Target, an HTH domain-containing protein from Lachnospiraceae: MLGGITPKANKKERAKQLIYELAETNSVVKSEDIVNLAEEKGISKRTLENAKKELGIKGKRIGESWYWKLDEIVKP
Starting binder, a nanobody: QVQLVESGGGLVQAGGSLRLSCAASGFTSRNYAAAWYRQAPGKEREWVAAIIGANGSTKYADSVKGRFTISRDNAKNTVYLQMNSLKPEDTAVYYCYVYYGRDYWGQGTQVTVSA

Backbone model:
Amino acid sequence: MLGGITPKANKKERAKQLIYELAETNSVVKSEDIVNLAEEKGISKRTLENAKKELGIKGKRIGESWYWKLDEIVKP
Amino acid sequence: QVQLVESGGGLVQAGGSLRLSCAASGFTSRNYAAAWYRQAPGKEREWVAAIIGANGSTKYADSVKGRFTISRDNAKNTVYLQMNSLKPEDTAVYYCYVYYGRDYWGQGTQVTVSA
């Protein structure tokens, strides 16, 4: 696990980096899946949601499920 | 540039089967979303089935669950809809849909199920 030694600002930047990496090869990601992936990397759901909000990520419904749209984020 | 071409529609008697194909070109990512929608005369377009993400998770509208199967063949870059136990109410134009950066729609293929 990536716990314990990471500053608070570093945790949010790690969440943003995860999102940027997914955006390179994915136009949408199911919200449940990115939450689970972040957890595996030691990134809490709260930290991930803060990064989502900061990046302006919006949802998209396909069929009966909701997805994060990764196509509109600006990568530094 | 992404293009979607549907095929496999036609006329079939109730109880019969058809397999629709949607050949996609212009991308190779396995993490896109694909779906089939349909529109009957005088009705709004409705969602039928979706296959989403690298793991190929599938979902179905209640009206087709157990009768239709969505799948994809990454080697052929093609999405399929296997339609079994067809009913007259399945009569519609079926549209392939892909989301990859933006929405892409095919031009549709007619499926007609006679009593």

Residues are numbered sequentially along each chain as shown, not by an antibody scheme. Helix-turn-helix domains are best known for binding DNA. The site on this one ran from a helix end (A23, E24, T25) through a loop (N26, S27) to strand residues V28 and K30, with helix residue D33 nearby. Beside these lay a second patch: K60, I62, G63, E64, S65, Y67, K69, L70 and D71. It offered a greasy, partly aromatic middle (V28, I62, Y67) among lysines and a few acids.

In the starting pose, the binder's framework residue W47 packed on the target's G63 and E64. From CDR2, I52 packed on I62 and Y67, while K59 sat close to K30, a like charge. In CDR3, Y97 packed on I62, Y99 packed on S27, V28 and K60 and hydrogen-bonded to D71, the backbone of G101 hydrogen-bonded to S27, and D103 formed a salt bridge with K60. Structures and outcomes alike were computed by a model; nothing was measured in an assay. Each mutant was built on the best design so far, called the reference.

The first mutant was S29W/I52R/Y100M. In the reference, S29 (CDR1) had no steady target contact, I52 packed on the target's I62 and Y67, and Y100 (CDR3) only brushed S27. The mutant's predicted binding underperformed the reference, which stayed in place. The model found no placement it trusted, so there were no new contacts to read. A likely contributor was I52R, which put a positive charge near the target's K30 in place of a greasy side chain.

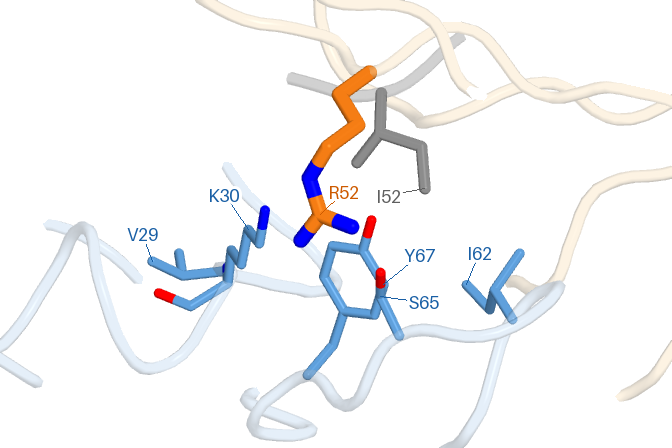
I52R laid onto the earlier design's pose, with the old side chain in gray, the new one in orange and target residues V29, K30, I62, S65 and Y67 in blue. In every panel, a dashed line is a polar contact in that particular model; the description keeps to bonds found in a majority of the models.

The next mutant was S29T/Y99H/Y100N. Y99 was the busiest of the three binder residues, packing on the target's S27, V28 and K60 and hydrogen-bonding to D71. With these swaps, the predicted association with the target seemed to deteriorate, and the reference was kept. Again the model could not settle the binder on the site. Histidine's smaller, more polar ring was probably a poor substitute for tyrosine at 99, though the other swaps may have contributed.

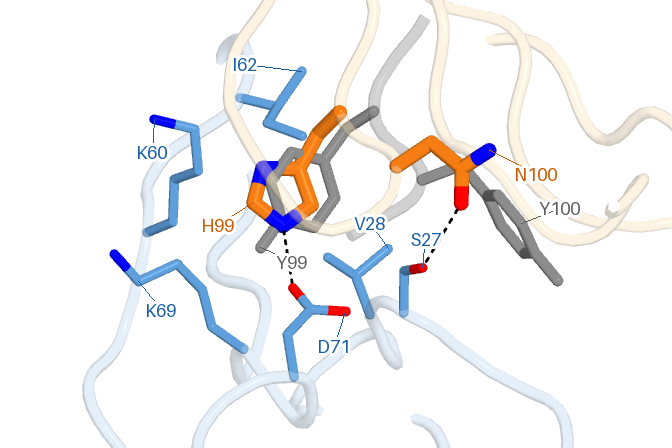
Y99H and Y100N, with target residues S27, V28, K60, I62, K69 and D71.

N31S/Y100R changed one residue in CDR1 and one in CDR3. N31 lightly touched the target's T25 and N26, and Y100 lightly touched S27. Per the model, the pair probably enhanced recognition of the target, and this mutant became the reference. The backbone of S31 now hydrogen-bonded to S27, while R100 made only slight contact with D71 and Y99 lost its hydrogen bond to D71. The closer CDR1 backbone may have helped, but the two swaps were not separated.

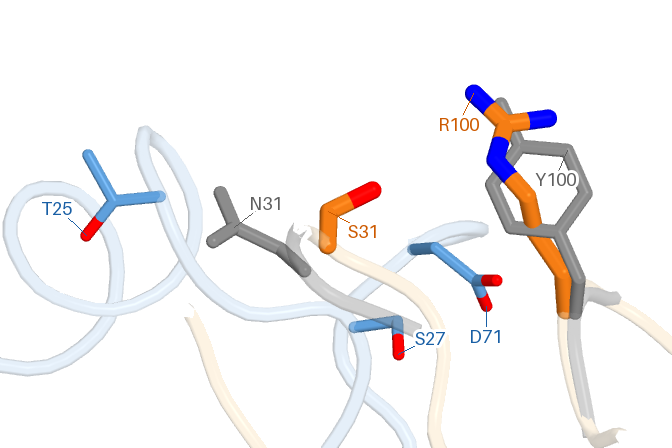
N31S and Y100R, with the old binder laid onto the new pose and target residues T25, S27 and D71.

A33L/Y99W enlarged two side chains. A33 (CDR1) lay lightly against the target's S27, V28 and I62, and Y99 packed on V28, K60 and K69. Predicted affinity for the target was greatly reduced, so the reference did not change. The model offered no dependable pose. Both new side chains were bulkier, and crowding is a plausible cause, but the result does not say which one did the harm.

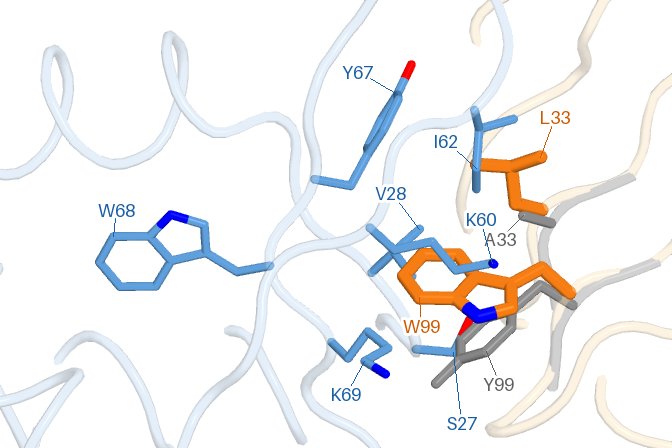
Y99W and A33L laid onto the earlier design's pose, with target residues S27, V28, K60, I62, Y67, W68 and K69.

Y97W/G101H altered CDR3 at two points. Y97 hydrogen-bonded to the target's K60 and packed on I62, and the backbone of G101 hydrogen-bonded to D71. The model output showed impaired binding to the target, and the mutant was set aside. W97 packed on K60 and I62 but had lost the hydrogen bond to K60, and H101 kept its backbone bond while also packing on D71. Elsewhere, the binder's Y37 lost its hydrogen bond to the backbone of G63, perhaps because the larger tryptophan shifted the fit.

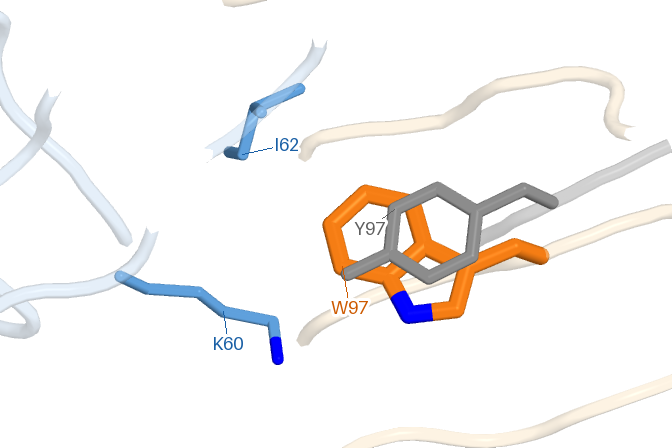
Y97W, with target residues K60 and I62.

A54Q/G101N/D103W touched CDR2 and CDR3. A54 lightly contacted the target's T25 and N26, the backbone of G101 hydrogen-bonded to D71, and D103 held a salt bridge with K60. The mutant's engagement with the target likely faded by a wide margin, and the reference remained. No reliable pose came back. Tryptophan has no negative charge to pair with K60, a probable part of the loss, though three swaps were made at once.

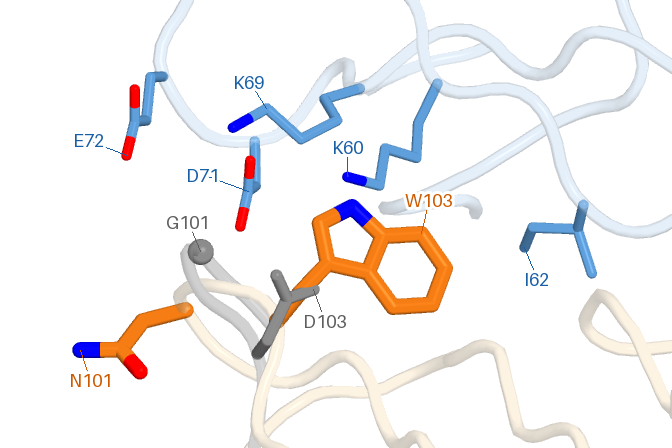
D103W and G101N, with target residues K60, I62, K69, D71 and E72.

A33G/Y99F trimmed a methyl group from CDR1 and a hydroxyl from CDR3. A33 lightly touched the target's S27, V28 and I62, and Y99 packed on V28, K60 and K69. The mutant's predicted binding fell far short of the reference, which was retained. The model was left without a credible placement. Phenylalanine kept the aromatic ring, and Y99 had no hydrogen bond to the target left to lose, so the contacts do not explain so large a drop or assign it to either swap.

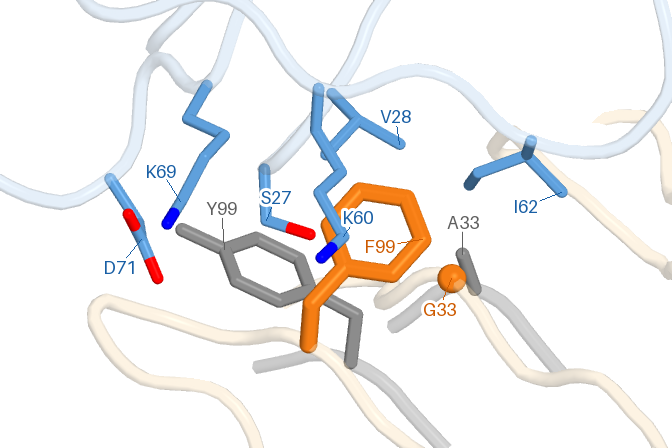
Y99F and A33G, with target residues S27, V28, K60, I62, K69 and D71.

Y99R stood alone, replacing the same tyrosine that packed on the target's V28, K60 and K69. With this swap, the predicted association seemed to deteriorate badly, and the reference held its place. The pose could not be trusted. Here the loss belonged to one swap: arginine gave up the aromatic ring and probably brought positive charge towards two lysines.

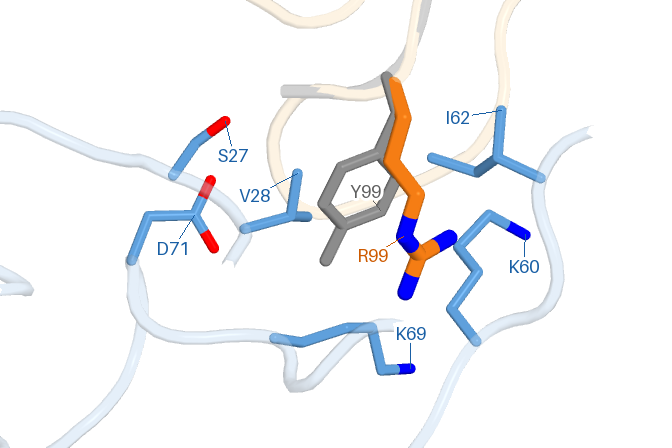
Y99R laid onto the earlier design's pose, with target residues S27, V28, K60, I62, K69 and D71.

I52A shortened a CDR2 side chain that packed on the target's Y67. Per the model, the swap probably enhanced recognition of the target, and the mutant became the reference. A52 packed on K30 instead. Around it, R30 now packed on T25, A33 packed on Y67, and the backbone of S31 paired with that of T25, while K59 was no longer close to K30. The smaller side chain probably let the neighbouring loops settle closer.

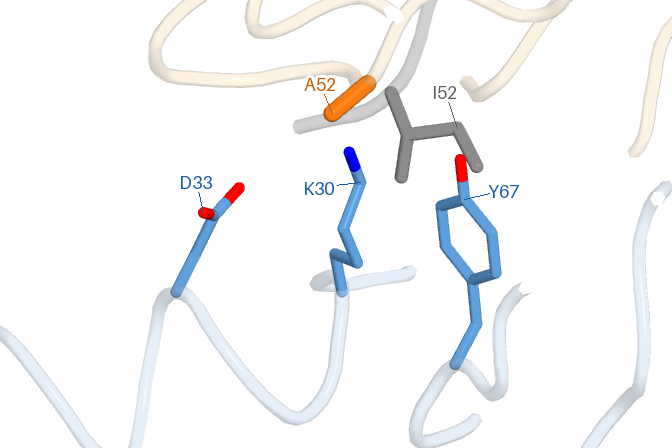
I52A, with the old binder laid onto the new pose and target residues K30, D33 and Y67.

A50K placed a long, charged side chain in CDR2 where alanine had lightly touched the target's Y67. Predicted affinity was greatly reduced, and the reference was left unaltered. The model gave no convincing pose. Lysine was probably too large for a spot where alanine already sat against the target.

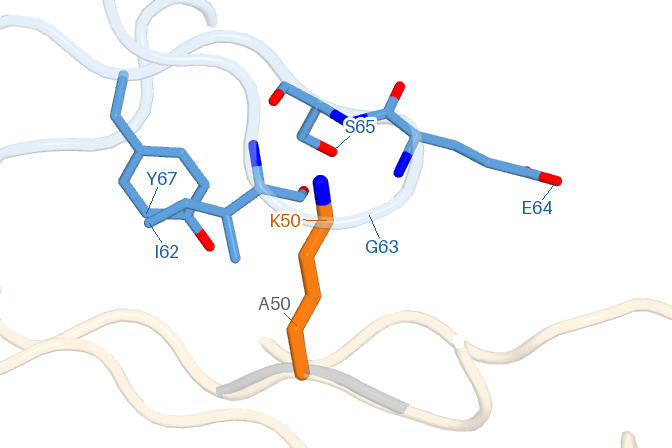
A50K laid onto the earlier design's pose, with target residues I62, G63, E64, S65 and Y67.

R100H exchanged one CDR3 side chain for another at a place where arginine made only slight contact with the target's S27 and D71. The model output showed essentially unaltered binding, and the reference was kept. H100 touched the same two residues just as lightly, which may be why so little changed.

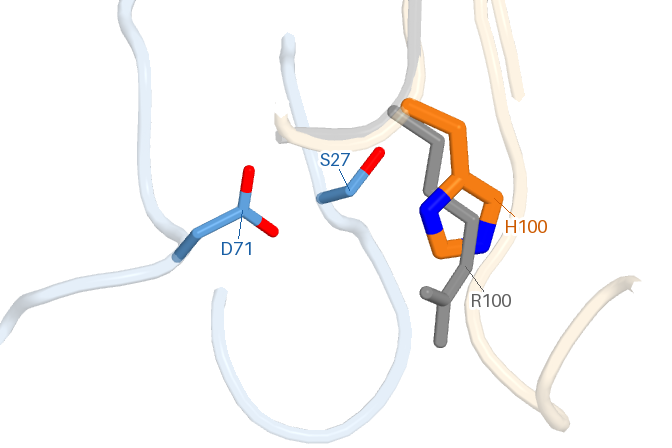
R100H, with target residues S27 and D71.

A52V added bulk to the CDR2 alanine that packed on the target's K30. The mutant's engagement with the target likely faded, and A52 stayed in the reference. V52 packed on Y67 instead. The backbone of S31 gained a hydrogen bond to S27, but R30 no longer packed on T25, A33 no longer packed on Y67, and N55 lost its hydrogen bond to D33. Valine's extra size probably pushed these neighbours out of place.

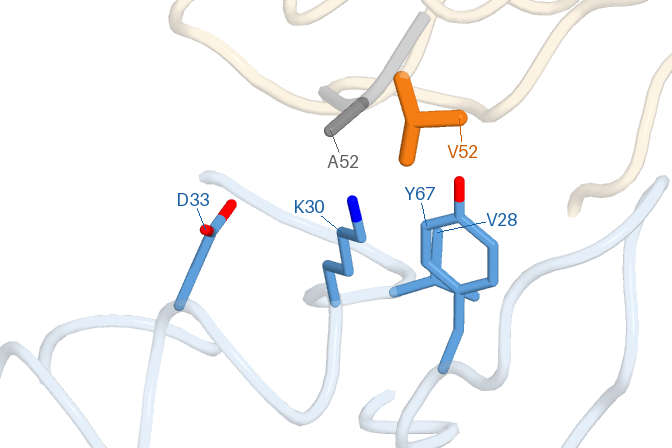
A52V, with target residues V28, K30, D33 and Y67.

R30K exchanged one positive side chain for another in CDR1. R30 hydrogen-bonded to the backbone of the target's A23, packed on T25 and formed a salt bridge with D71. The mutant's predicted binding paralleled the reference, which was not replaced. K30 kept the bond to A23 and packed on T25, N26 and S27, but lost the salt bridge. Retaining the positive charge and the bond to A23 probably kept the balance level.

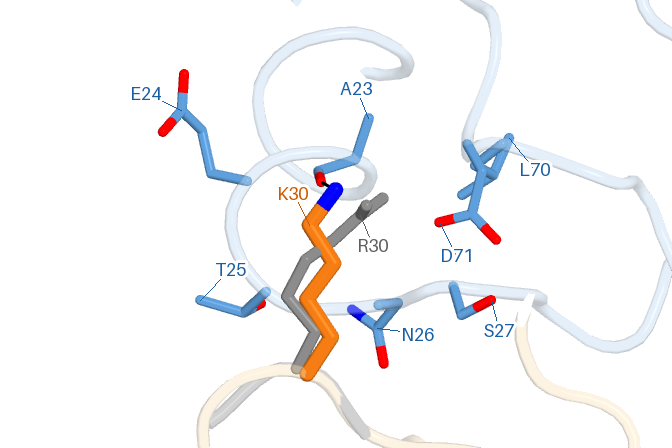
R30K, with target residues A23, E24, T25, N26, S27, L70 and D71.

S31A/A52I/N55D changed CDR1 once and CDR2 twice. The backbone of S31 paired with the target's T25 and S27, A52 packed on K30, and N55 hydrogen-bonded to D33. With these swaps, the predicted association seemed to deteriorate severely, and the reference stood. A31 kept backbone bonds to S27 but not T25, I52 packed on I62 and Y67, and D55 made no steady contact. An acid facing the target's acidic D33 was probably unfavourable, though the other two swaps could share the blame.

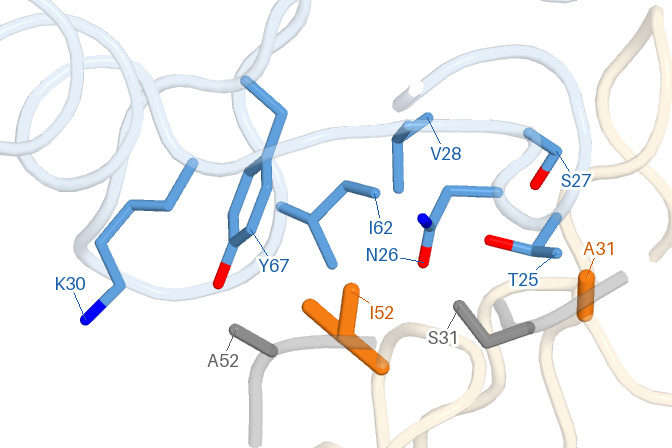
S31A and A52I, with target residues T25, N26, S27, V28, K30, I62 and Y67.

R30K/Y97W paired a CDR1 swap with one in CDR3. R30 held the target's A23 backbone, T25 and D71 as before, and Y97 packed on I62. Per the model, the pair probably impaired recognition of the target severely, and the reference did not move. K30 kept its backbone bond and salt bridge, while W97 packed on K60 and I62. Y37 lost its hydrogen bond to the backbone of G63, and A33 its packing on Y67. As R30K alone had been neutral, suspicion falls on the bulkier W97.

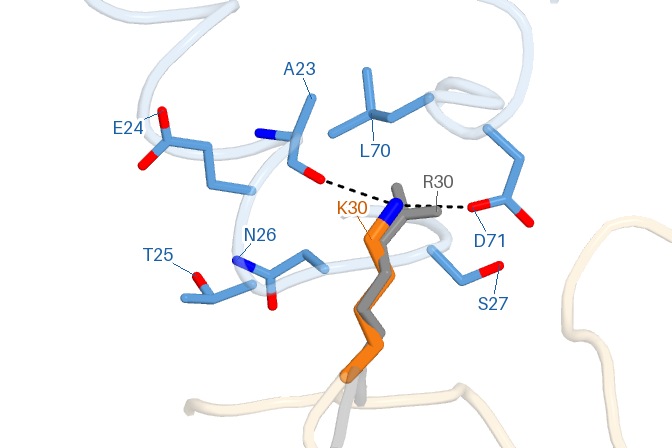
R30K, with target residues A23, E24, T25, N26, S27, L70 and D71.

S31N put a larger polar side chain in CDR1, where the backbone of S31 paired with that of the target's T25 and S27. Predicted affinity was about unchanged, so S31 remained in the reference. N31 kept the backbone pairing and added packing and a hydrogen bond to N26. The extra polar contact probably counted for little.

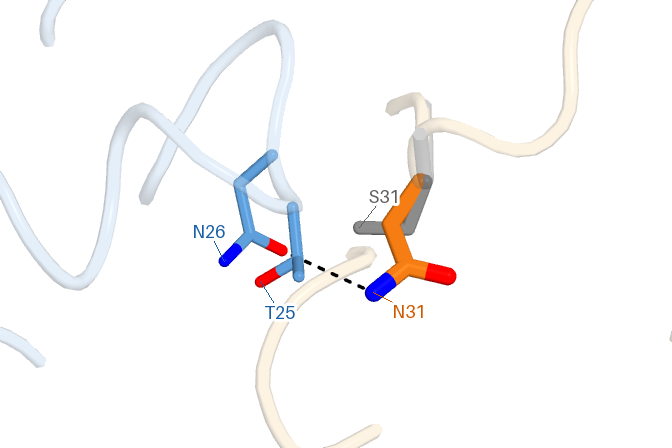
S31N, with target residues T25 and N26.

R100S/D103H changed two CDR3 residues. R100 lightly touched the target's S27 and D71, and D103 formed its salt bridge with K60. The model output showed strongly impaired binding, and the reference was retained. No firm pose emerged. Losing the negative charge opposite K60 is the likelier cause, since position 100 made so little contact, but the swaps were not tested apart.

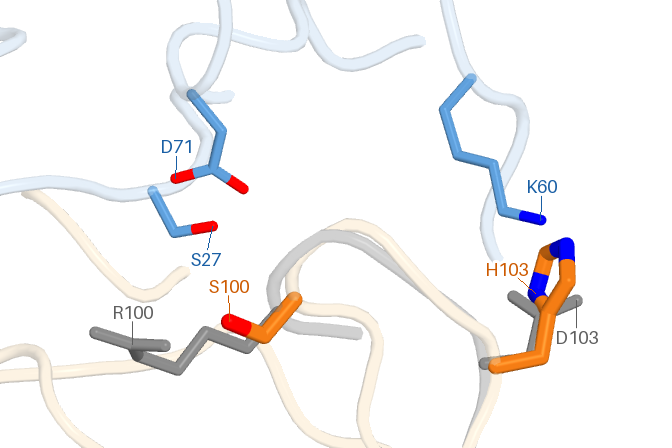
D103H and R100S laid onto the earlier design's pose, with target residues S27, K60 and D71.

R100T put a small, uncharged side chain at the same CDR3 position, where arginine only grazed the target's S27 and D71. The mutant's engagement with the target likely intensified, and it became the reference. T100 still touched lightly, now reaching V28 as well. R30 additionally packed on E24 and D71, but Y37 lost its bond to the backbone of G63, and the backbone of G101 its bond to D71. This exchange of contacts does not clearly explain the gain.

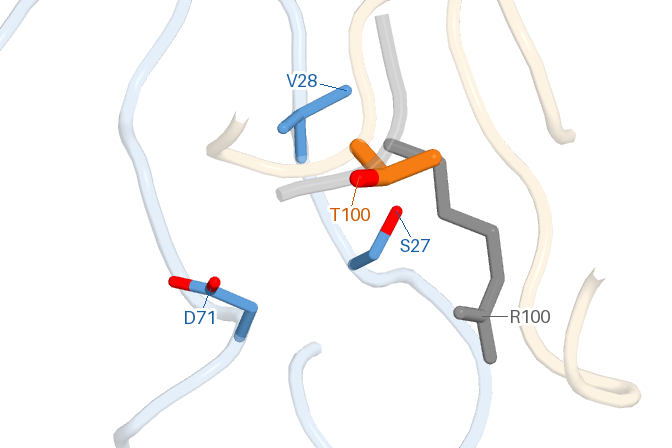
R100T, with target residues S27, V28 and D71.

S31Y/G56D/Y99F changed all three CDRs. S31 hydrogen-bonded to the target's N26 and, through its backbone, to T25 and S27. G56 had no steady contact, and Y99 packed on V28, K60, I62 and Y67. The mutant's predicted binding outperformed the reference, and it took over that role. Y31 packed on N26 and extended its backbone pairing to V28, D56 still touched nothing steadily, and F99 packed on V28, K60, I62 and K69. The large aromatic ring at 31 may have helped, but the three swaps cannot be ranked.

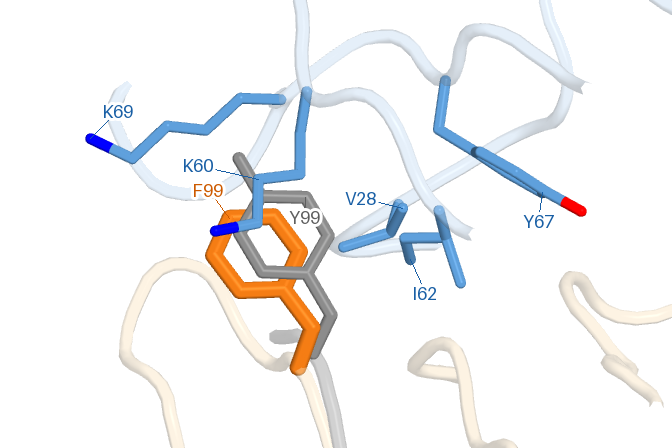
Y99F, with target residues V28, K60, I62, Y67 and K69.

That last mutant was the best design overall, predicted to bind far better than the start, with a confidently modelled interface. It differed from the starting binder by N31Y, I52A, G56D, Y99F and Y100T.

Final binder: QVQLVESGGGLVQAGGSLRLSCAASGFTSRYYAAAWYRQAPGKEREWVAAIAGANDSTKYADSVKGRFTISRDNAKNTVYLQMNSLKPEDTAVYYCYVFTGRDYWGQGTQVTVSA

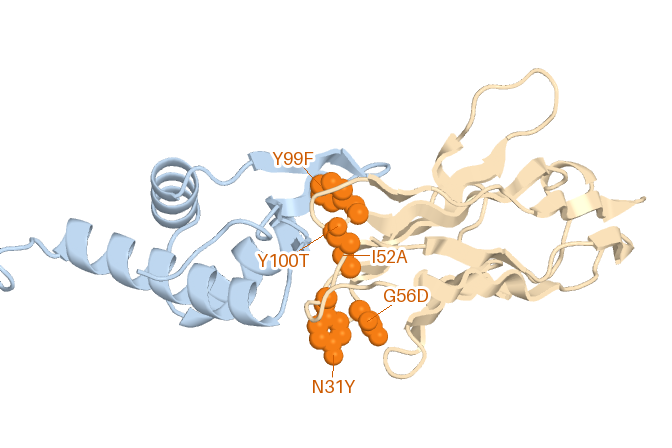
The whole final complex, with the target in pale blue, the binder in pale orange and the side chains that differ from the start as orange spheres.

For this target, the predictions favored an aromatic side chain at binder position 99, set against V28, I62 and the neighbouring lysines. Tyrosine served there, and phenylalanine was accepted in the final design, although it had failed alongside A33G. Arginine alone was strongly disfavored, and histidine and tryptophan fared badly in company. Position 97 seemed to want tyrosine against I62, since both mutants carrying tryptophan lost ground. D103 appeared to need its negative charge for K60: both mutants without it collapsed, though other swaps came with them.

In CDR2, small side chains were favored. Alanine at 52 beat isoleucine and valine in single swaps, and lysine at 50 was strongly disfavored. N55 probably belongs opposite D33, where the mutant carrying aspartate did poorly. In CDR1, position 30 wanted a positive charge near D71 and the A23 backbone, with arginine and lysine about equal. Position 31 mattered at least partly through its backbone pairing with the target's loop and strand; serine and asparagine were equivalent, and tyrosine appeared in the best design. A33 is best left alone, since both mutants that changed it failed, again in company. Position 100, at the margin, tolerated histidine and favored threonine. What to avoid, on these predictions, is bulk pressed into the tight CDR2 positions, positive charge set among the target's lysines, and the loss of the acid that answers K60.